Designing a nanobody against an archaeal YhbY family RNA-binding protein

The starting design is a nanobody (VHH) with no reliably predicted way of sitting on its target, an archaeal YhbY family RNA-binding protein, or possibly one domain of it. All structures and effects on binding here are a structure prediction model's estimates, and none is measured.

Target sequence: MPKKPAPAPLSHHQLEPALRIGKAGITEETIKKLTHILKKNKTVKVKFLASAIQDNKKQLAEQLADSTNTKIVHRVGFVVVLARKS

Starting nanobody: QVQLVETGGGLVQAGGSLRLSCAASGRTSFILIMAWFRQAPGTEREFVALIRKSGKTEYADSVKGRFVISRDNDKNMAYLQMNSLKSEDTAIYYCGAMDPYNSGSYRDESNYNYWGQGTQVTVSS

Here is the predicted structure of the unmutated complex.
Amino acid sequence: MPKKPAPAPLSHHQLEPALRIGKAGITEETIKKLTHILKKNKTVKVKFLASAIQDNKKQLAEQLADSTNTKIVHRVGFVVVLARKS
Amino acid sequence: QVQLVETGGGLVQAGGSLRLSCAASGRTSFILIMAWFRQAPGTEREFVALIRKSGKTEYADSVKGRFVISRDNDKNMAYLQMNSLKSEDTAIYYCGAMDPYNSGSYRDESNYNYWGQGTQVTVSS
């Protein structure tokens, strides 16, 4: 059963994105980096650069969350905050 | 890589039901989406239903309310329950799987990395 989103936690990731996704899109390297960050942090802020996106921001955010077994706790514009489910 | 095997096709009367199964093997931890597409003779392969790793589903309008897709991530299985079958549902049904590196539409067959050989469903009047 998926957990409800936690309140937006205060962390250094709220100030700057831990990861930026550009024209190469979501790659194996992207998922590897995100997984490593999530071992040390409950949440991670990710920014999609305009070159990565057309009209699919929501799909890409959901794809990234599914691929890392995380949930979206905040999504505004090109920024997504993901949280570990456990 | 990933191998997909469909089962459960056959001949059924209109109004009847069939359940298709798709078994995935190999490097299945990379599968983001499992989906069913179908192709009738003389047509292009068309999207039927998909299920994401999270359990969220999407359906083509033509099957919504009649077909139900489900997934068992532990067994690497996807299922398509087809109810209230119509003659226009006659087609070869293909199981497809998508890894997490595609950024295109989940309904576009060109974004799926792995395909089964297909299973025939024939709906008679």

Residues are numbered sequentially along each chain, without an antibody numbering scheme. Mutations are always in the nanobody, and each variant is made from the running best and compared with it.

1. Problem: What do S54R in CDR2 and P100G, S103Y and Y106V in CDR3 do to the starting design? Solution: Together they are predicted to diminish binding. Neither design has a dependable placement, so contacts cannot explain the decline. The start remains the running best.

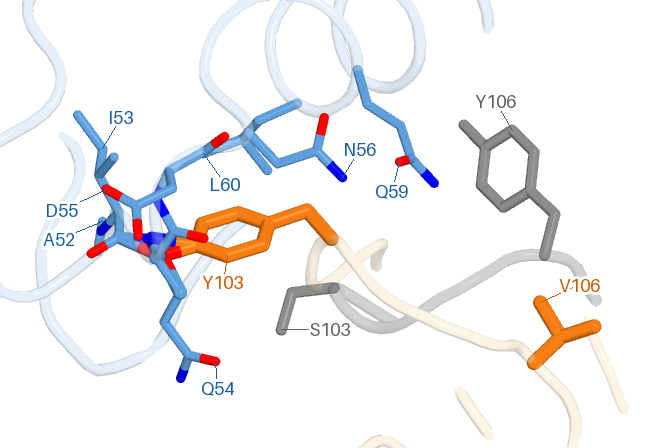
S103Y and Y106V near the target's Asn56, Gln59 and Leu60, with old side chains gray, new ones orange and target residues blue. Throughout, dashed lines are the polar contacts of just the one model drawn; the text goes by what most predictions agree on, which may be fewer bonds.

2. Problem: How does the start respond to S54H and P100Y? Solution: The pair is predicted to diminish binding. It adds rings to CDR2 and CDR3, but the nanobody's position stays uncertain, and both mutations are dropped.

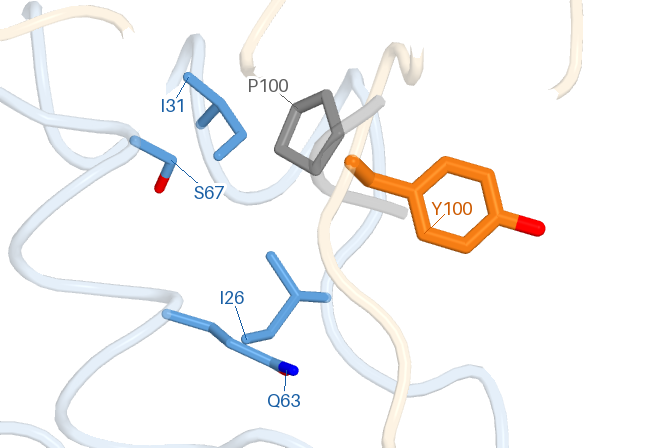
P100Y with the target's Ile26, Ile31, Gln63 and Ser67.

3. Problem: What follows from L32Q in CDR1, combined with S54A, Y101R and Y106F? Solution: This set is also predicted to diminish binding and is discarded. Positions 32 and 101 become more polar while 54 and 106 lose hydroxyls, yet no trustworthy interface emerges to show which change matters.

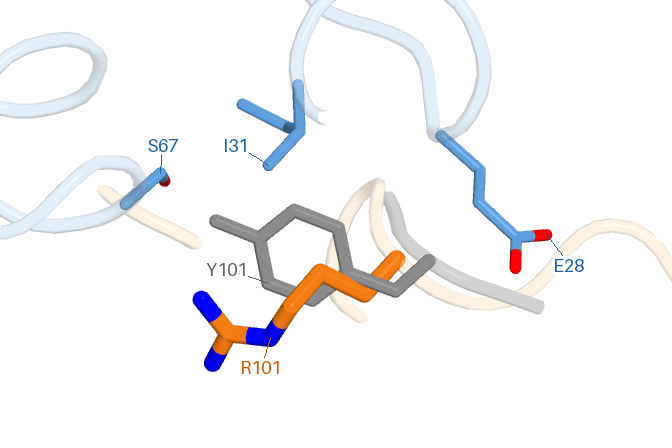
Y101R with the target's Glu28, Ile31 and Ser67, the old binder overlaid on the new pose.

4. Problem: What happens when R52A and Y101A trim large side chains in CDR2 and CDR3? Solution: The trimming is predicted to diminish binding. The pose is still unresolved, leaving the cause unknown, and the start stays.

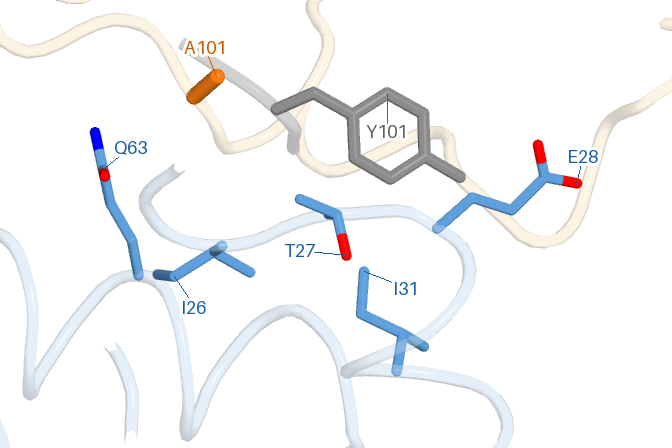
Y101A with the target's Ile26, Thr27, Glu28, Ile31 and Gln63.

5. Problem: How does a more hydrophobic CDR3, with P100F and S103V, fare? Solution: It is predicted to diminish binding and is set aside. Nonpolar side chains generally need a matching surface, and no reliable pairing appears here.

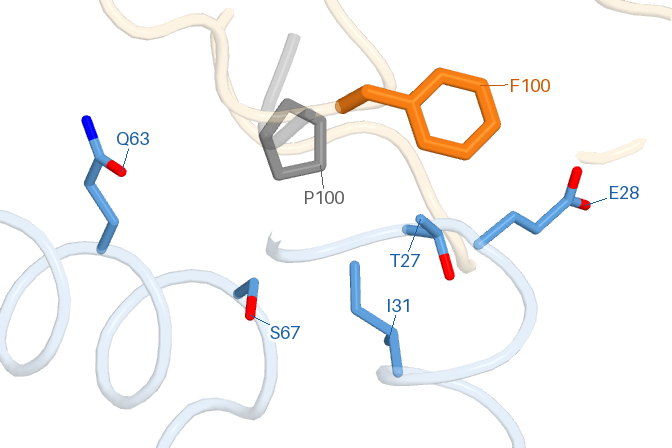
P100F with the target's Thr27, Glu28, Ile31, Gln63 and Ser67.

6. Problem: What is the effect of L32R with Y106F? Solution: Adding a charge to CDR1 while removing a hydroxyl from CDR3 is predicted to diminish binding. Again there are no credible contacts to interpret, and the start remains the running best.

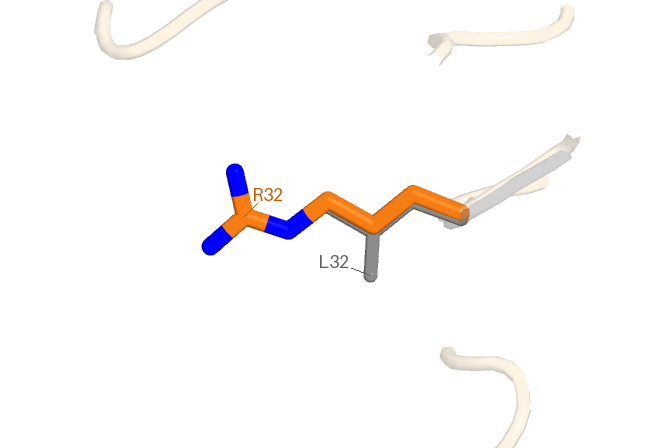
L32R, the old binder overlaid on the new pose, with no target residue near enough to draw.

7. Problem: What comes of L32F with Y101L? Solution: They are predicted to boost binding greatly, and the variant becomes the running best. The nanobody now has a defined position, with its Phe32 resting against the target's helical Gln63 and Asp66, and the backbone of its Leu101 hydrogen bonding to that same glutamine. Losing the tyrosine may let CDR3 approach the helix, but the earlier variants with alanine or arginine there fail to settle, so neither mutation can take sole credit.

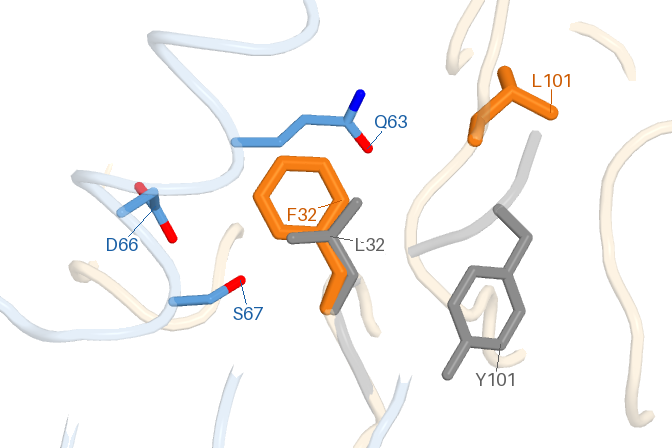
Y101L and L32F with the target's Gln63, Asp66 and Ser67, the old binder overlaid on the new pose.

8. Problem: How do L101G and S103T affect CDR3? Solution: They are predicted to boost binding, and both are carried forward. Gly101 keeps the backbone bond to the target's Gln63, which needs no side chain. Where Ser103 only grazes the target's Asn56 and Gln59, Thr103 nestles against both and Leu60. The nanobody's Asn102 shifts its backbone bond from the target's Asn56 to Gln63, and its Tyr106 gains hydrogen bonds to Gln59 and Gln63. Glycine's flexibility and threonine's extra methyl plausibly help the loop fit along the helix.

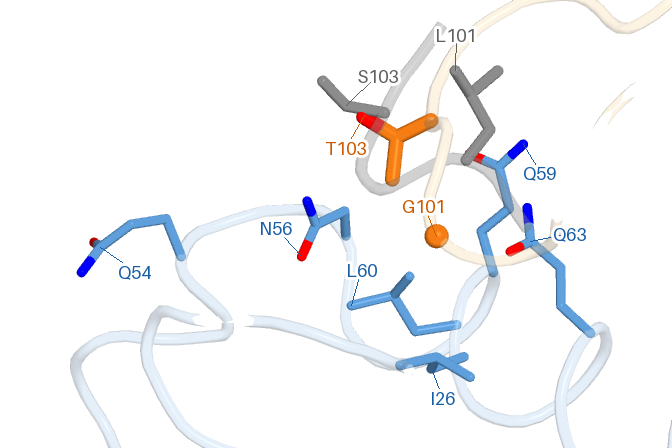
S103T and L101G with the target's Ile26, Asn56, Gln59, Leu60 and Gln63.

9. Problem: What results from F32L, R52T, N102R and E109P together? Solution: The combination is predicted to boost binding and becomes the running best. The restored Leu32 covers the target's Gln63 and Asp66 as phenylalanine does, so a ring is unnecessary there. Arg52 merely leans on the target's Asp66, whereas Thr52 also hydrogen bonds to it, a pairing that suits a hydroxyl and a carboxylate. Arg102 preserves the backbone bond to the target's Gln63, and position 109 has no lasting contact before or after. The threonine offers the most visible explanation, though it is not tested alone.

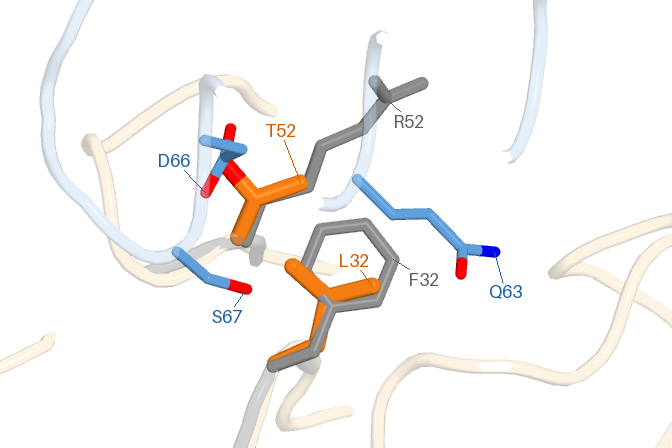
F32L and R52T with the target's Gln63, Asp66 and Ser67.

10. Problem: How does the design take F30Y in CDR1 and T52R in CDR2? Solution: These are predicted to diminish binding sharply, and neither is kept. Tyr30 retains phenylalanine's contacts with the target's Ile26, Thr27, Glu28 and Ile31, adding a hydrogen bond to the Ile26 backbone. Arg52 replaces threonine's hydrogen bond to the target's Asp66 with a salt bridge, but the nanobody's Lys53 and Ser54 lose their backbone bonds to that aspartate. The long arginine may disturb CDR2's close fit, although the tyrosine could share the blame.

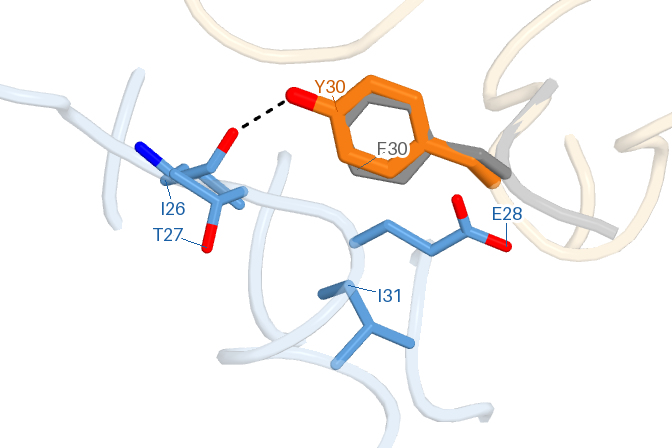
F30Y with the target's Ile26, Thr27, Glu28 and Ile31.

11. Problem: What about F30N with G104Q? Solution: This variant is predicted to diminish binding greatly and is dropped. Of the patch under Phe30, Asn30 reaches only the target's Glu28, probably because a small amide is a poor cover for isoleucines. Gln104 keeps glycine's backbone bond to the target's Gln59. A new hydrogen bond from the nanobody's Lys53 to the backbone of the target's Ser67 apparently does not compensate.

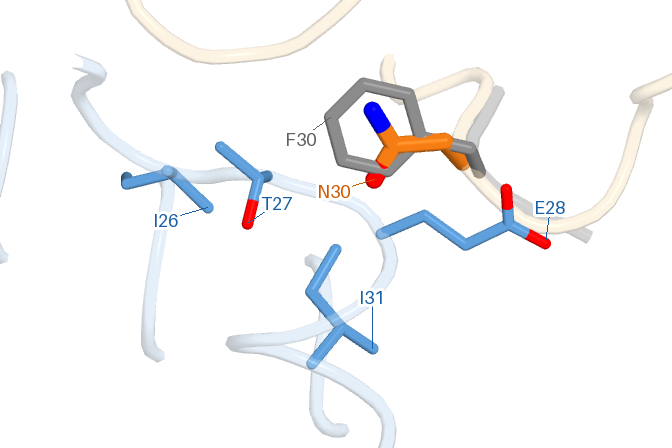
F30N with the target's Ile26, Thr27, Glu28 and Ile31.

12. Problem: What difference do T57I and T103V make? Solution: They are predicted to leave binding about the same, so the running best stands. Position 57 in CDR2 has no steady contact either way. Val103 gives up the hydrogen bond that Thr103 makes to the target's Asn56 in the running best, but still fits against Asn56, Gln59 and Leu60. Their shared branched shape seems to matter more than the hydroxyl.

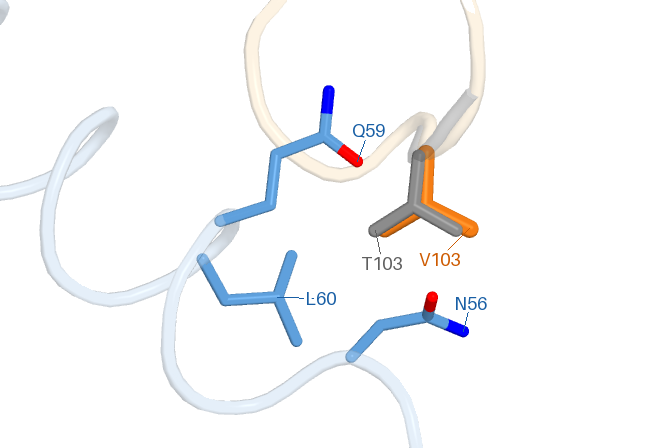
T103V with the target's Asn56, Gln59 and Leu60.

13. Problem: What happens with phenylalanines introduced by K53F and P100F? Solution: The pair is predicted to diminish binding and is not kept. Phe53 maintains lysine's backbone bond to the target's Asp66 and its contact with Ser67. Pro100 touches the target's Ile26, but Phe100 lies against Gln63 and Ser67 instead, and the nanobody's Thr52 loses its packing with Asp66. The bulky ring at 100 may crowd the helix and unsettle CDR2.

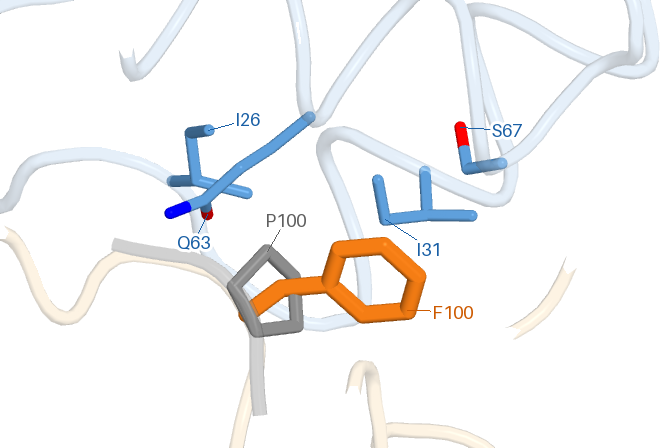
P100F with the target's Ile26, Ile31, Gln63 and Ser67.

14. Problem: What do S54R and K56H in CDR2 do alongside R102S and G104L in CDR3? Solution: They are predicted to diminish binding severely, and all are discarded. In the running best, Ser54 holds the target's Asp66 through both backbone and hydroxyl, while Lys56 just brushes it. The backbones of Arg102 and Gly104 bond to the target's Gln63 and Gln59, respectively. The variant has no dependable pose. Arginine may be too large for serine's place, but the other mutations could contribute.

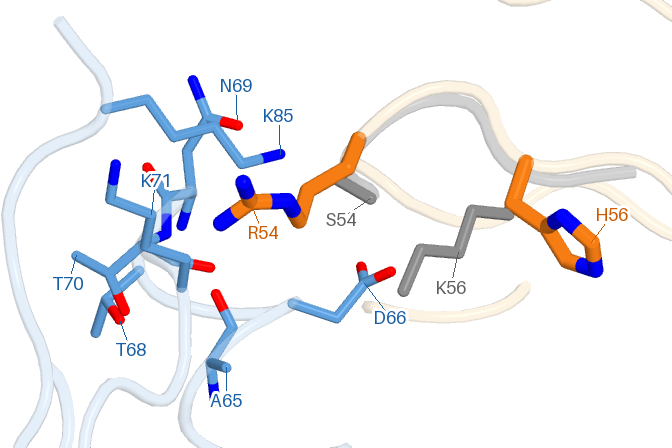
S54R and K56H with the target's Ala65, Asp66, Asn69 and Lys85, the variant overlaid on the earlier design's pose.

15. Problem: How does L32G fare with K56T? Solution: A steep loss results: the pair is predicted to diminish binding greatly, and the running best stays. The nanobody's placement becomes uncertain again. Since Lys56 hardly meets the target's Asp66, the likelier cause is glycine's inability to cover Gln63 and Asp66 as Leu32 does.

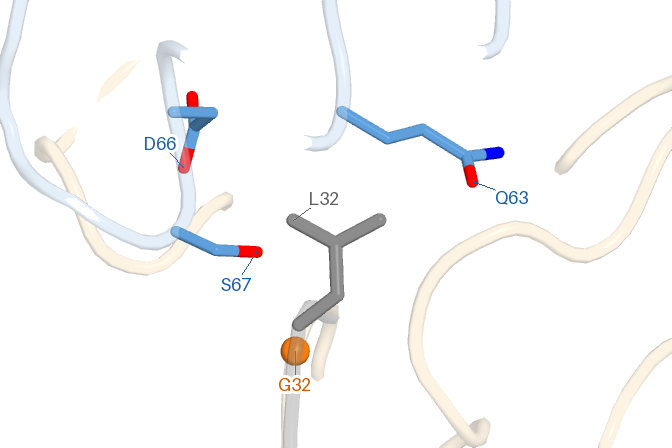
L32G with the target's Gln63, Asp66 and Ser67, the variant overlaid on the earlier design's pose.

16. Problem: What is the outcome of F30G with Y106K? Solution: They are predicted to diminish binding heavily and are dropped. Gly30 only skims the target's Glu28 and Ile31, giving up Ile26 and Thr27. Lys106 makes no lasting contact, losing tyrosine's hydrogen bonds to the target's Gln59 and Gln63 and its packing against Gln59. The nanobody's Ser29 gains contact with the target's Glu28, and its Thr103 bonds to the target's Asp55, but these seem too little to replace the rings.

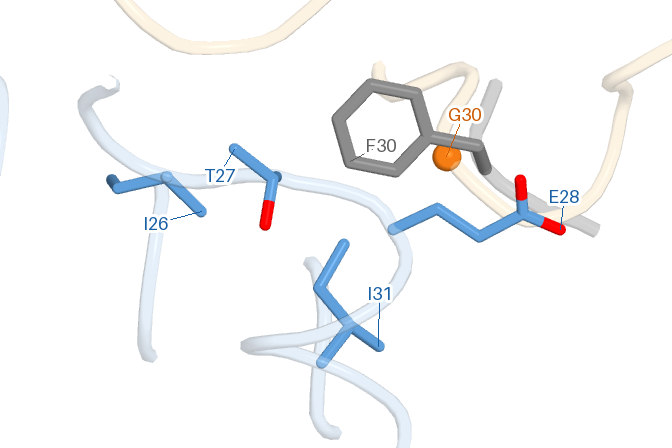
F30G with the target's Ile26, Thr27, Glu28 and Ile31.

The overall best is variant 9, which carries R52T, Y101G, N102R, S103T and E109P relative to the start. It has a confidently modelled interface and far better predicted binding.

Final nanobody: QVQLVETGGGLVQAGGSLRLSCAASGRTSFILIMAWFRQAPGTEREFVALITKSGKTEYADSVKGRFVISRDNDKNMAYLQMNSLKSEDTAIYYCGAMDPGRTGSYRDPSNYNYWGQGTQVTVSS

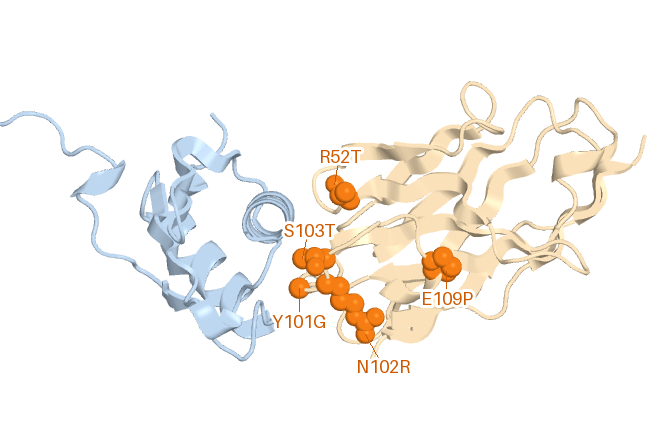
The whole final complex, with the target pale blue, the nanobody pale orange and side chains that differ from the start as orange spheres.

The predictions favor a binder that follows the target's helix through Gln59, Gln63 and Asp66 and covers the neighboring patch around Ile26 and Ile31. In CDR1, that means a hydrophobic Phe30 over the patch, leucine or phenylalanine at 32 against the helix, and Arg27 and Ser29 as charged and polar partners for the target's Glu28. In CDR2, they favor the small hydroxyl side chains of Thr52 and Ser54, which join the backbone at 53 and 54 in holding the target's Asp66.

In CDR3, they favor a compact Pro100 against the target's Ile26, glycine at 101, and a backbone at 101, 102 and 104 that can bond to the target's glutamines. Position 103 suits a small branched threonine or valine, and Tyr106 supplies both a ring and a hydroxyl. Although the mutations are only tested in combination, the predictions argue against shrinking the side chains at 30 or 32, replacing Tyr106, and adding bulk at 52, 54 or 100, even when a new salt bridge comes with it.